# Side-chain swaps in a minibinder against ribonuclease P protein component 2

The binder covered a mostly helical surface of ribonuclease P protein component 2 from Candidatus Micrarchaeota, where nonpolar side chains lay between charged ones and bordered a loop. Every structure and outcome here was computed, and none rests on a binding measurement.

Target sequence: MIPTMREKRRYIHFKLECNRRLSETEAKDELYNAILSFLGELGFSKANPRLVEFNDNSGILMCCNPEVQRVKAALALVDKIKGENGCIRVLKVSGMIGKLQ

Starting binder, 72 residues: DKEEEIFELIEKIIDKAKTAEERREVKKVIKLILKSLGNPEEQIKYLRKLLNTSPKDYSKFFKEFVEERKKQ

Co-folded model of the target and the binder:
């Protein structure tokens, strides 16, 4: 069986920069809402973002490769986290999840 | 490619802002540019103009952009 080459995954390694430590659920809500707000419903569906790891305000967000730059832009434009000033720093983008620290 | 250039411009613009308030303000302008223009070439044009705009003038930029869009 040959995997579909059309829907390559990318893994965005990120850190939340804010004054509070978020739970995984809180981080998922903040990330998904930021991406949905920026990309809209169609763009969100195309990017299909998924939080695959989160600990200590750092994590890995998976999305569809064609949409990775738009997702990065959505994250870069965040200016509040949980209603307080904050931002999201993208640390790197990789083609595989295998080296989750 | 044009999406990569857009992202790089966004990063440069945000890095130019010195205060958290300036960064919040310019992020709003960037969002307006990207949502108001569907053409990547036009988005890049206005992002480049914004990159060359002093943070004290972000509000003026915003107003002029909105007025320009109304004329079209």
């Amino acid at each position: 069986m040959i995997p579909t080459m059309r829907e390559k995954r990318r893994y965005i390694h990120f850190k939340l920069e804010c004054n509070r430590r978020l739970s995984e659920t809180e981080a998922k809500d903040e990330l998904y809402n930021a991406i949905l707000s920026f990309l809209g419903e169609l763009g969100f569906s195309k990017a299909n973002p998924r939080l695959v790891e989160f600990n200590d305000n750092s994590g890995i967000l998976m999305c569809c490769n064609p949409e990775v730059q738009r997702v990065k832009a959505a994250l870069a434009l965040v200016d509040k986290i949980k209603g307080e000033n904050g931002c999201i720093r993208v640390l790197k983008v990789s083609g595989m999840i295998g080296k989750l620290q | 490619d044009k999406e990569e250039e857009i992202f790089e411009l966004i990063e440069k613009i945000i890095d130019k802002a010195k205060t958290a308030e300036e960064r919040r303000e310019v992020k709003k302008v960037i969002k307006l540019i990207l949502k108001s223009l569907g053409n990547p070439e036009e988005q890049i044009k206005y992002l480049r103009k914004l990159l060359n705009t002093s943070p004290k003038d972000y509000s003026k930029f915003f107003k002029e952009f909105v007025e320009e869009r109304k004329k079209q």

In the starting model, the binder's first helix set Glu3 against target Arg70, Phe7 against target Lys72 and Ala73, Ile10 against target Leu77, and Ile14 against target Ala76. From the second helix, Lys27, Ile30 and Lys31 surrounded target Leu77, Arg24 met target Asp79 and Asn85, and Leu34 reached target Phe38.

Each variant was compared with the baseline, the best design up to that point. All swaps were in the binder, and target residues are marked as such.

## Phe7Ala/Lys27Gln

This variant scored far above the starting design and became the baseline. Ala7 sat against target Gln69 and Arg70, whereas phenylalanine had met target Lys72 and Ala73. Gln27 kept lysine's hydrogen bond to the backbone of target Val78 and added one to that of Ala76. Binder Arg23 also reached target Cys87 and the Ile88 backbone, while binder Leu34 drew away from target Phe38. A smaller side chain and a neutral amide may have let the helices settle better, though their shares could not be separated.

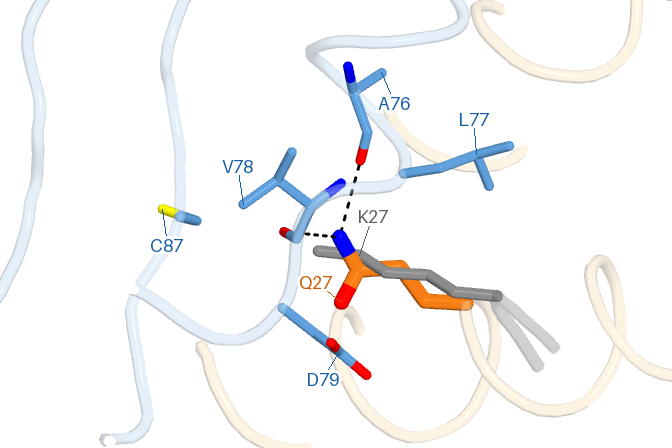
Lys27Gln beside target Ala76, Leu77 and Val78, with the old side chain gray, the new one orange and target residues blue. Dashes in these pictures mark polar contacts in a single prediction; a bond that most other predictions lack is treated as absent in the text.

## Glu8Gln/Leu34Ile

The pair scored level with the baseline and was not kept. Gln8 loosened glutamate's contact with target Gln69, and Ile34 lost leucine's faint touch on target Phe38 and Leu77. Neither contact seemed to contribute much.

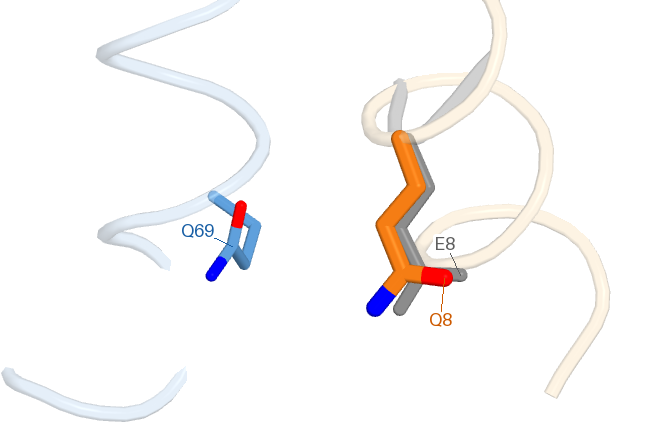
Glu8Gln near target Gln69.

## Glu11Asp/Lys31Glu

These swaps were predicted to impair binding and were dropped. Asp11 hydrogen-bonded to target Gln69 but gave up glutamate's salt bridge with target Lys72. Lys31 had bonded to the target's Leu77 backbone and paired with its Asp79. Glutamate did neither, and its negative charge was probably a poor match for that aspartate.

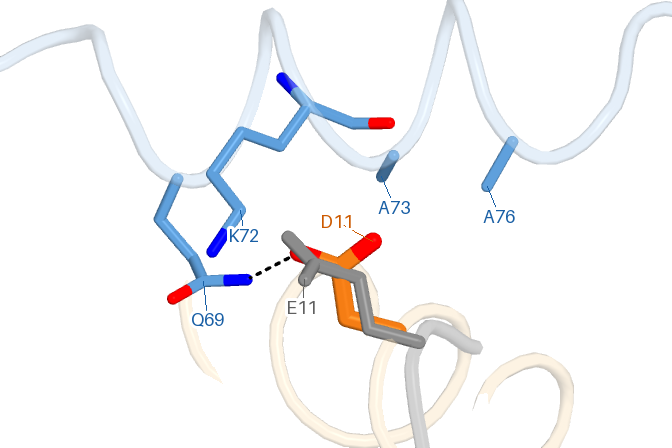
Glu11Asp with target Gln69 and Lys72.

## Arg23Val/Gln27Leu

The variant scored far below the baseline and was discarded. It had no reliable placement on the target. Arg23 and Gln27 had hydrogen-bonded to the target backbone at Ala76, Val78 and Ile88, which nonpolar side chains cannot do.

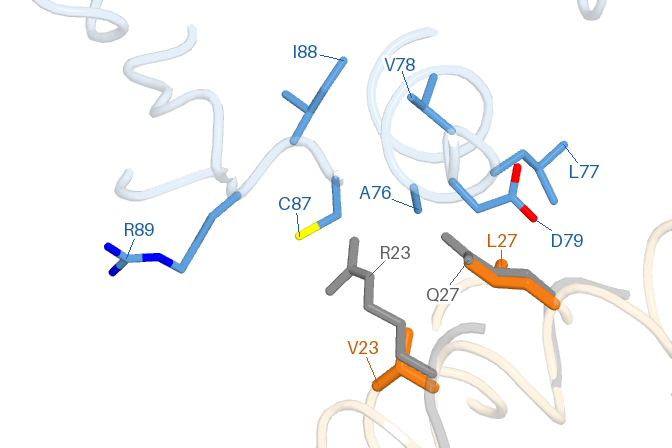
Gln27Leu and Arg23Val by target Ala76, Val78, Cys87 and Ile88.

## Ala7Arg/Leu34Gln

Predicted binding fell steeply, and the baseline stayed. The binder's position became uncertain. Leu34 had been marginal to the interface, so suspicion fell on Arg7, which put bulk and positive charge where alanine had fitted against target Gln69 and Arg70.

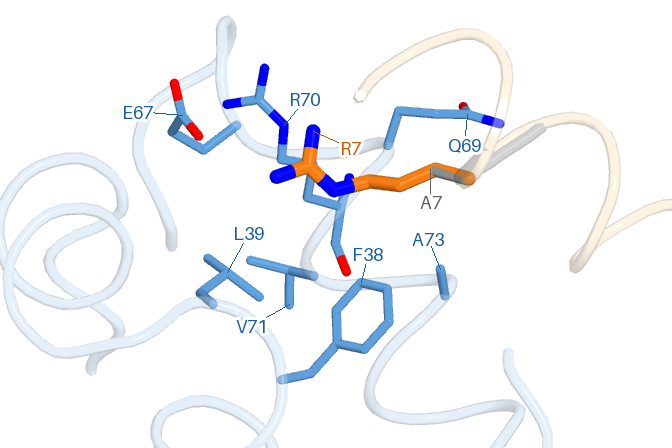
Ala7Arg laid onto the earlier design's pose, near target Gln69, Arg70 and Ala73.

## Glu3Asp/Ile14Val/Arg24Phe/Lys31Leu

This set also scored far below the baseline and was dropped. The shorter Asp3 lost the salt bridge to target Arg70, Val14 kept target Ala76 but not Leu77, and Phe24 only grazed the target, as arginine had. Leu31 could form neither lysine's backbone bond nor its salt bridge, and binder Arg23 released target Ile88. The combined loss of polar contacts was a likely cause.

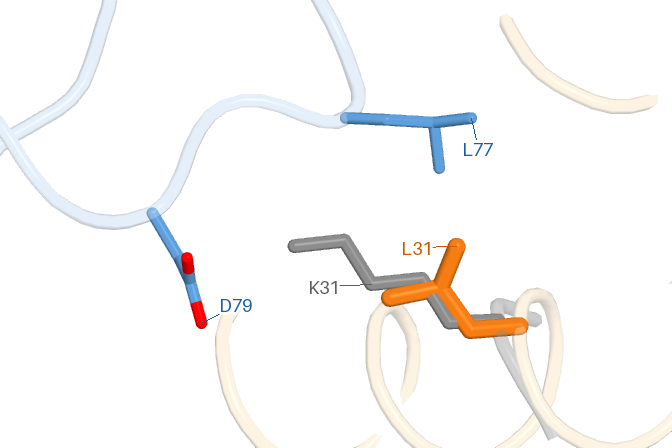
Lys31Leu beside target Leu77 and Asp79.

## Glu4Gln/Arg23Asn/Arg24Leu/Gln27Arg

These swaps were predicted to impair binding severely and were not adopted. No dependable complex emerged. Glu4 and Arg24 had been peripheral, which pointed to the other positions: Asn23 was probably too short to reach the target backbone, and Arg27 may have been too large for glutamine's place.

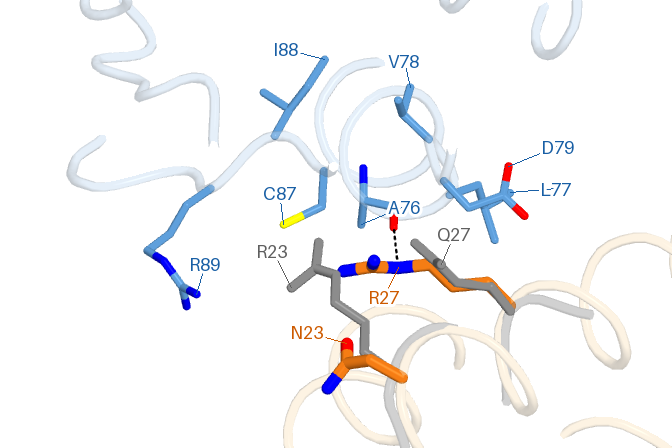
Gln27Arg and Arg23Asn near target Ala76, Val78 and Ile88.

## Arg23Lys/Gln27Asn

Although chemically conservative, this pair scored far below the baseline and was set aside. The binder again lacked a well-defined position. Lysine keeps arginine's charge without its branched hydrogen-bonding head, and asparagine is a carbon shorter than glutamine, so the backbone bonds may have required precise reach and geometry.

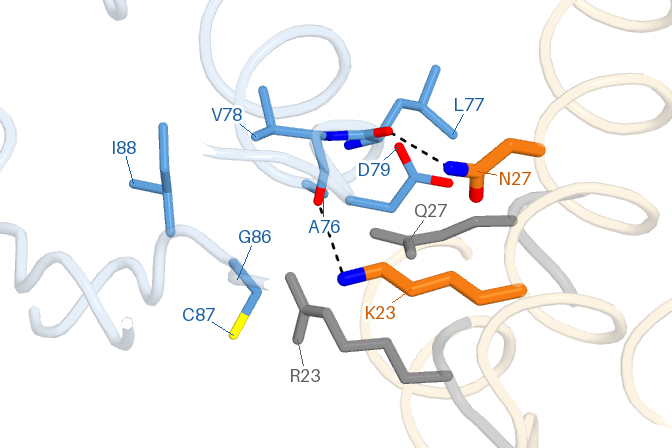
Gln27Asn and Arg23Lys with target Ala76, Val78 and Ile88.

## Glu3Trp/Glu11Tyr

The variant was predicted to improve binding and became the new baseline. Both positions gave up salt bridges and gained nonpolar contact. Trp3 lay against target Arg70 and Phe38, while Tyr11 stayed on target Lys72 and extended to Val90. Aromatic rings can rest on the hydrocarbon stems of arginine and lysine, which may have outweighed the lost charge pairs.

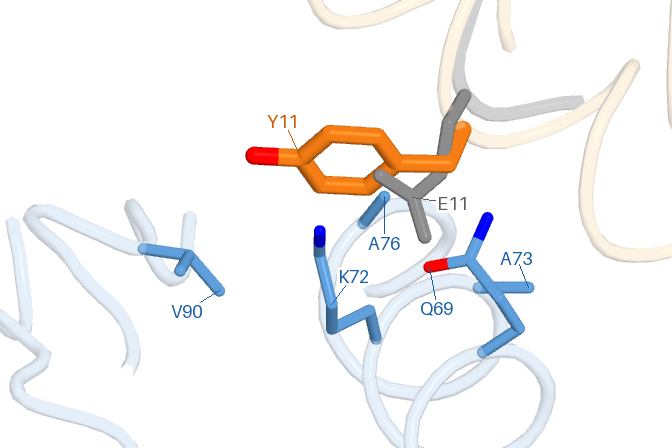
Glu11Tyr beside target Lys72 and Val90.

## Trp3Glu/Gln27Lys

Restoring these starting residues scored far below the baseline, which was retained. Glu3 regained its salt bridge with target Arg70 but left Phe38. Lys27 bonded to the backbone of target Val78 and missed Ala76, while binder Arg23 slipped off target Cys87 and binder Glu4 lost its salt bridge. Either swap could have been responsible.

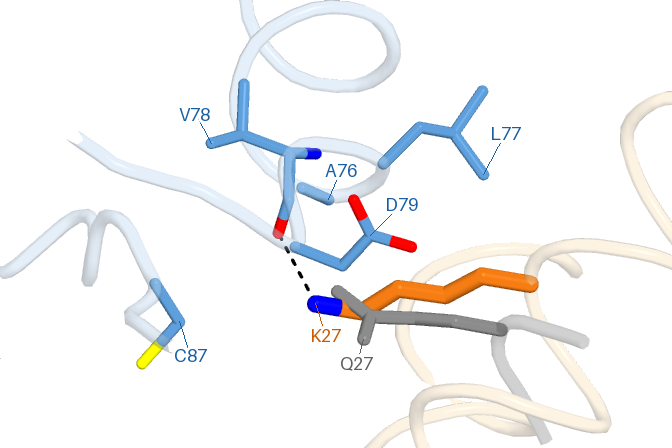
Gln27Lys near target Ala76, Leu77 and Val78.

## Glu4Leu/Gln27Ser

A large loss in predicted binding ruled this pair out. Leu4 rested against target Gln69 and Arg70 in place of a salt bridge to the latter. Ser27 made neither of glutamine's backbone bonds to target Ala76 and Val78, presumably because it was too short.

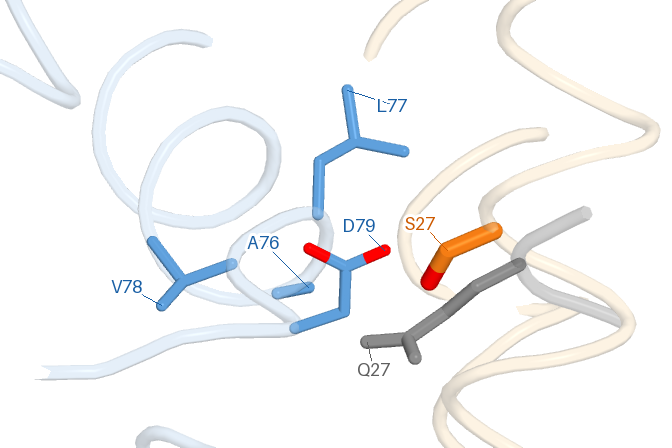
Gln27Ser facing target Ala76, Val78 and Asp79.

## Arg23Asn/Lys31Gly

This variant scored far below the baseline and was abandoned. It could not be placed with confidence. The swaps removed the long side chains that had reached the target backbone at Ile88 and Leu77, along with the salt bridge to target Asp79. Glycine may also have destabilized the helix.

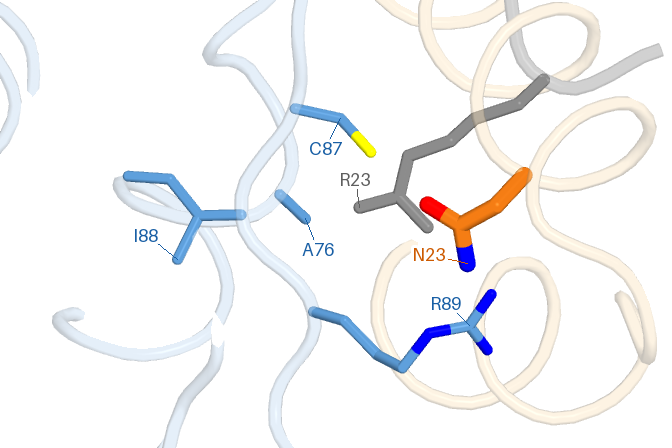
Arg23Asn near target Cys87, Ile88 and Arg89.

## Glu4Asp/Ile10Ala/Arg23Lys/Leu34Phe

These changes were predicted to impair binding greatly and were not kept. The binder shifted on the target. Ala10 lost isoleucine's hold on target Phe38, Ala73 and Leu77, and Lys23 paired with target Glu17, leaving Cys87 and Ile88. Asp4 moved from target Arg70 to Gln69. Phe34 did engage target Phe38, apparently too little to offset the losses.

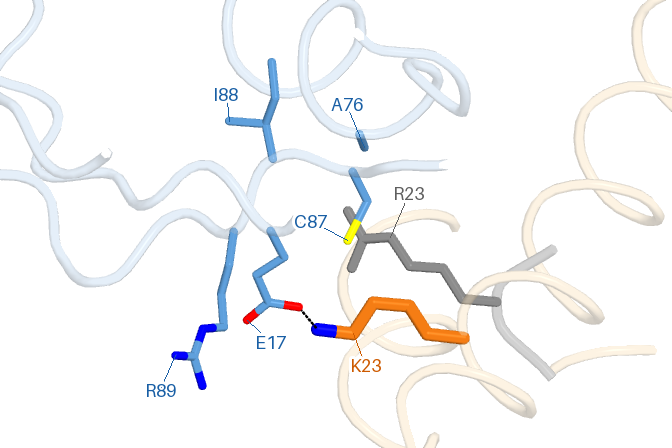
Arg23Lys with target Glu17, Cys87 and Ile88.

## Ala7Asp/Gln27Trp

The baseline stood, as this pair scored far below it. No trustworthy arrangement was found. Asp7 put a charge into alanine's close contact with target Arg70, and Trp27 replaced a backbone-bonding amide with a bulky ring. Either could have disturbed the fit.

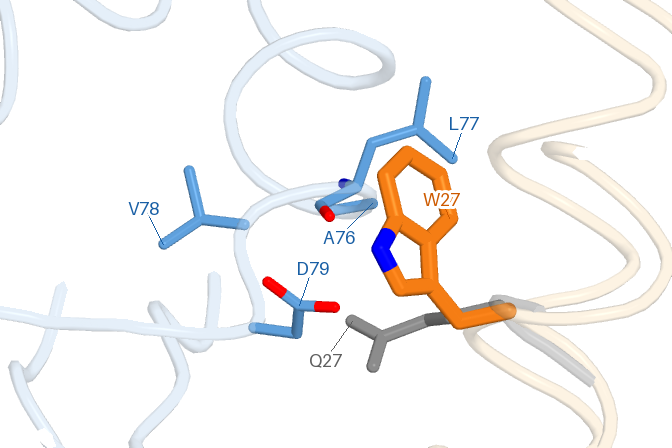
Gln27Trp laid onto the earlier design's pose, beside target Ala76, Leu77 and Val78.

## Trp3Glu/Ile14Val/Asp15Glu/Lys70Ala

This variant scored above the baseline and replaced it. Glu3 exchanged tryptophan's contacts for a salt bridge with target Arg70. Val14 touched target Ala76 but no longer Leu77, Glu15 came just within reach of target Arg89, and binder position 70 stayed off the interface. Binder Ala7 gained contact with target Gln69, as did Gln27 with target Leu77 and Asp79, suggesting a snugger fit. No single swap could be credited, but tryptophan was evidently dispensable, which implicated Lys27 in the earlier Trp3Glu/Gln27Lys result.

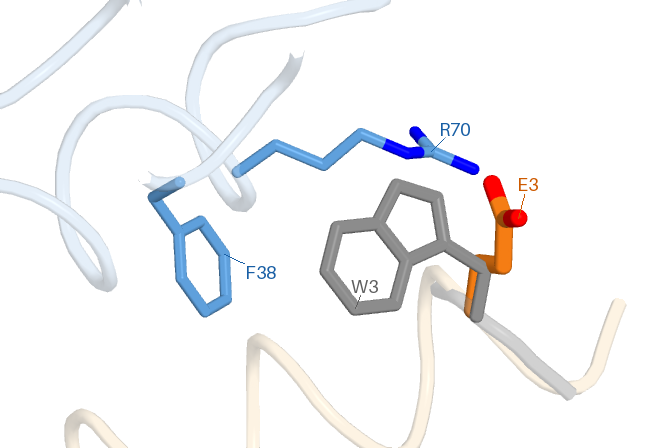
Trp3Glu beside target Phe38 and Arg70.

## Glu4Phe/Tyr11Glu/Glu15Asp/Arg23Gln

Predicted binding declined, and these swaps were dropped. Glu11 formed polar contacts with target Gln69 and Lys72 but lost tyrosine's reach to Val90. Gln23 only brushed target Cys87 and lacked arginine's bond to the Ile88 backbone. Phe4 loosened contact with target Gln69, and Asp15 lost touch with the target. The changes at 11 and 23 seemed the likeliest costs.

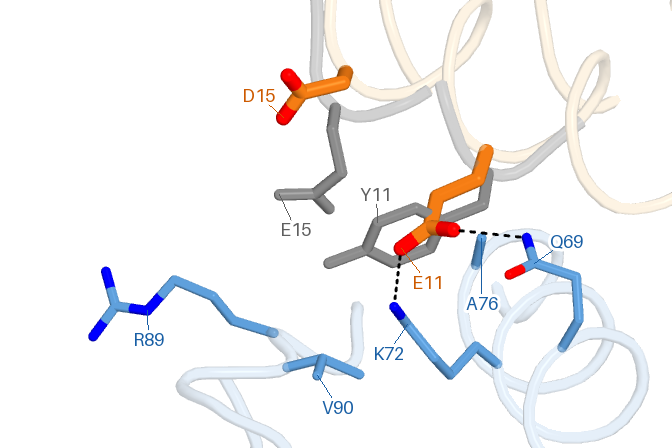
Tyr11Glu and Glu15Asp near target Lys72, Arg89 and Val90.

## Glu4Lys/Ala7Ser/Ile10Met/Glu15Arg

The variant scored far below the baseline and was not carried forward. Ser7 and Met10 kept their predecessors' partners, but Lys4 left target Gln69 and Arg15 only skimmed target Val90. Binder Asp1 lost its salt bridge with target Arg70, and binder Arg23 its bond to target Ile88. Reversing charges near the target's Arg70 and Arg89 plausibly introduced repulsion.

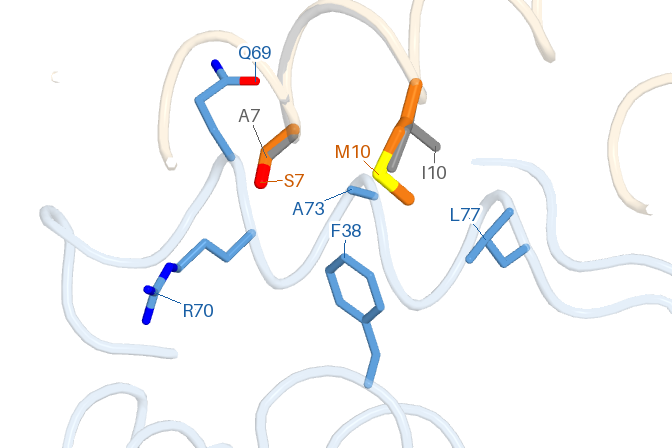
Ile10Met and Ala7Ser with target Phe38, Gln69, Arg70, Ala73 and Leu77.

## Glu4Asn/Glu15Asp/Ile30Leu/Lys31Asn

This set was predicted to impair binding heavily and was discarded. Asn4 hydrogen-bonded to target Arg70, Leu30 stayed on target Leu77, and Asp15 gave up a faint contact. The clearest loss was at Asn31, which retained none of lysine's interactions with target Leu77 and Asp79, probably for lack of length and charge.

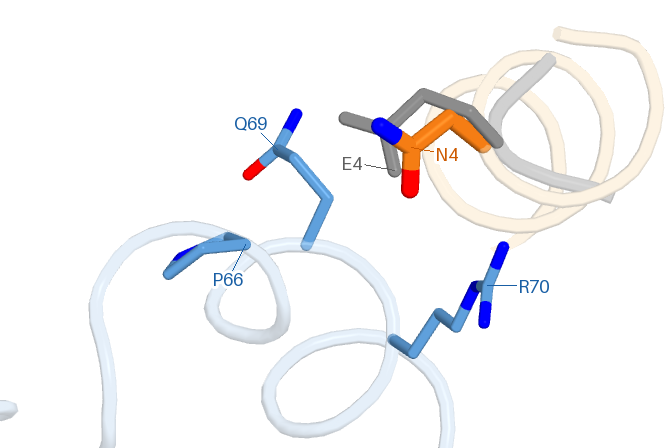
Glu4Asn near target Gln69 and Arg70.

## Glu4Met/Gln27Lys

The pair scored below the baseline and was not kept. Met4 remained against target Gln69, and this time Lys27 preserved both backbone bonds, though it lost contact with target Asp79. Binder Arg23, however, left target Cys87 and Ile88, and binder Asp1 left target Arg70. Lysine at 27 may have unsettled the neighboring, like-charged Arg23.

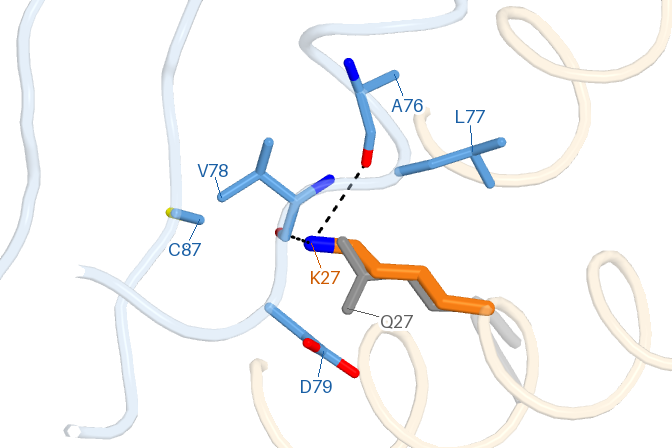
Gln27Lys beside target Ala76, Val78, Asp79 and Cys87.

## The final design

The best design carried Phe7Ala/Glu11Tyr/Ile14Val/Asp15Glu/Lys27Gln/Lys70Ala, with position 3 back at glutamate. It scored far above the start, and its interface was predicted with confidence.

Final sequence: DKEEEIAELIYKIVEKAKTAEERREVQKVIKLILKSLGNPEEQIKYLRKLLNTSPKDYSKFFKEFVEERAKQ

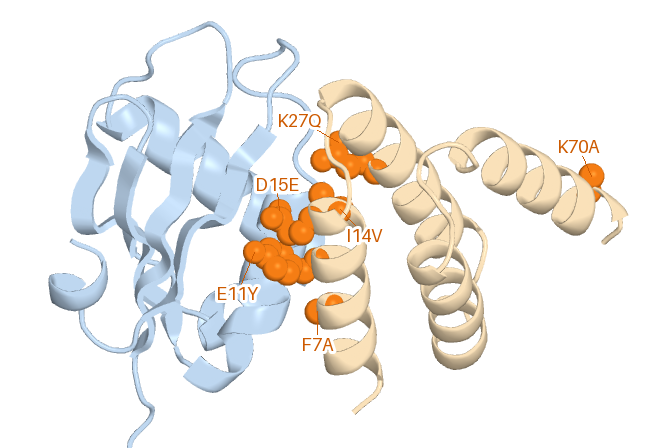
The final complex, with the target pale blue, the binder pale orange and side chains that differ from the start as orange spheres.

## What the target wants from a binder

The predictions favored long polar side chains on the binder's second helix, bonded to the target backbone: Arg23 to Ile88, Gln27 to Ala76 and Val78, and Lys31 to Leu77, with a salt bridge to target Asp79. Every variant that replaced one of these scored lower, although each also carried other swaps.

On the first helix, they favored a small Ala7 against target Gln69 and Arg70, Tyr11 spanning target Lys72 and Val90, and acidic Asp1 and Glu3 near target Arg70. Ile10 and Ile30 supplied nonpolar cover for target Leu77, and Val14 for target Ala76. Positions 8 and 34 tolerated conservative change.

The models argued against shortening or removing the polar groups at 23, 27 and 31, placing bulk or charge at 7, cutting Ile10 back to alanine, and bringing new positive charge toward the target's arginines.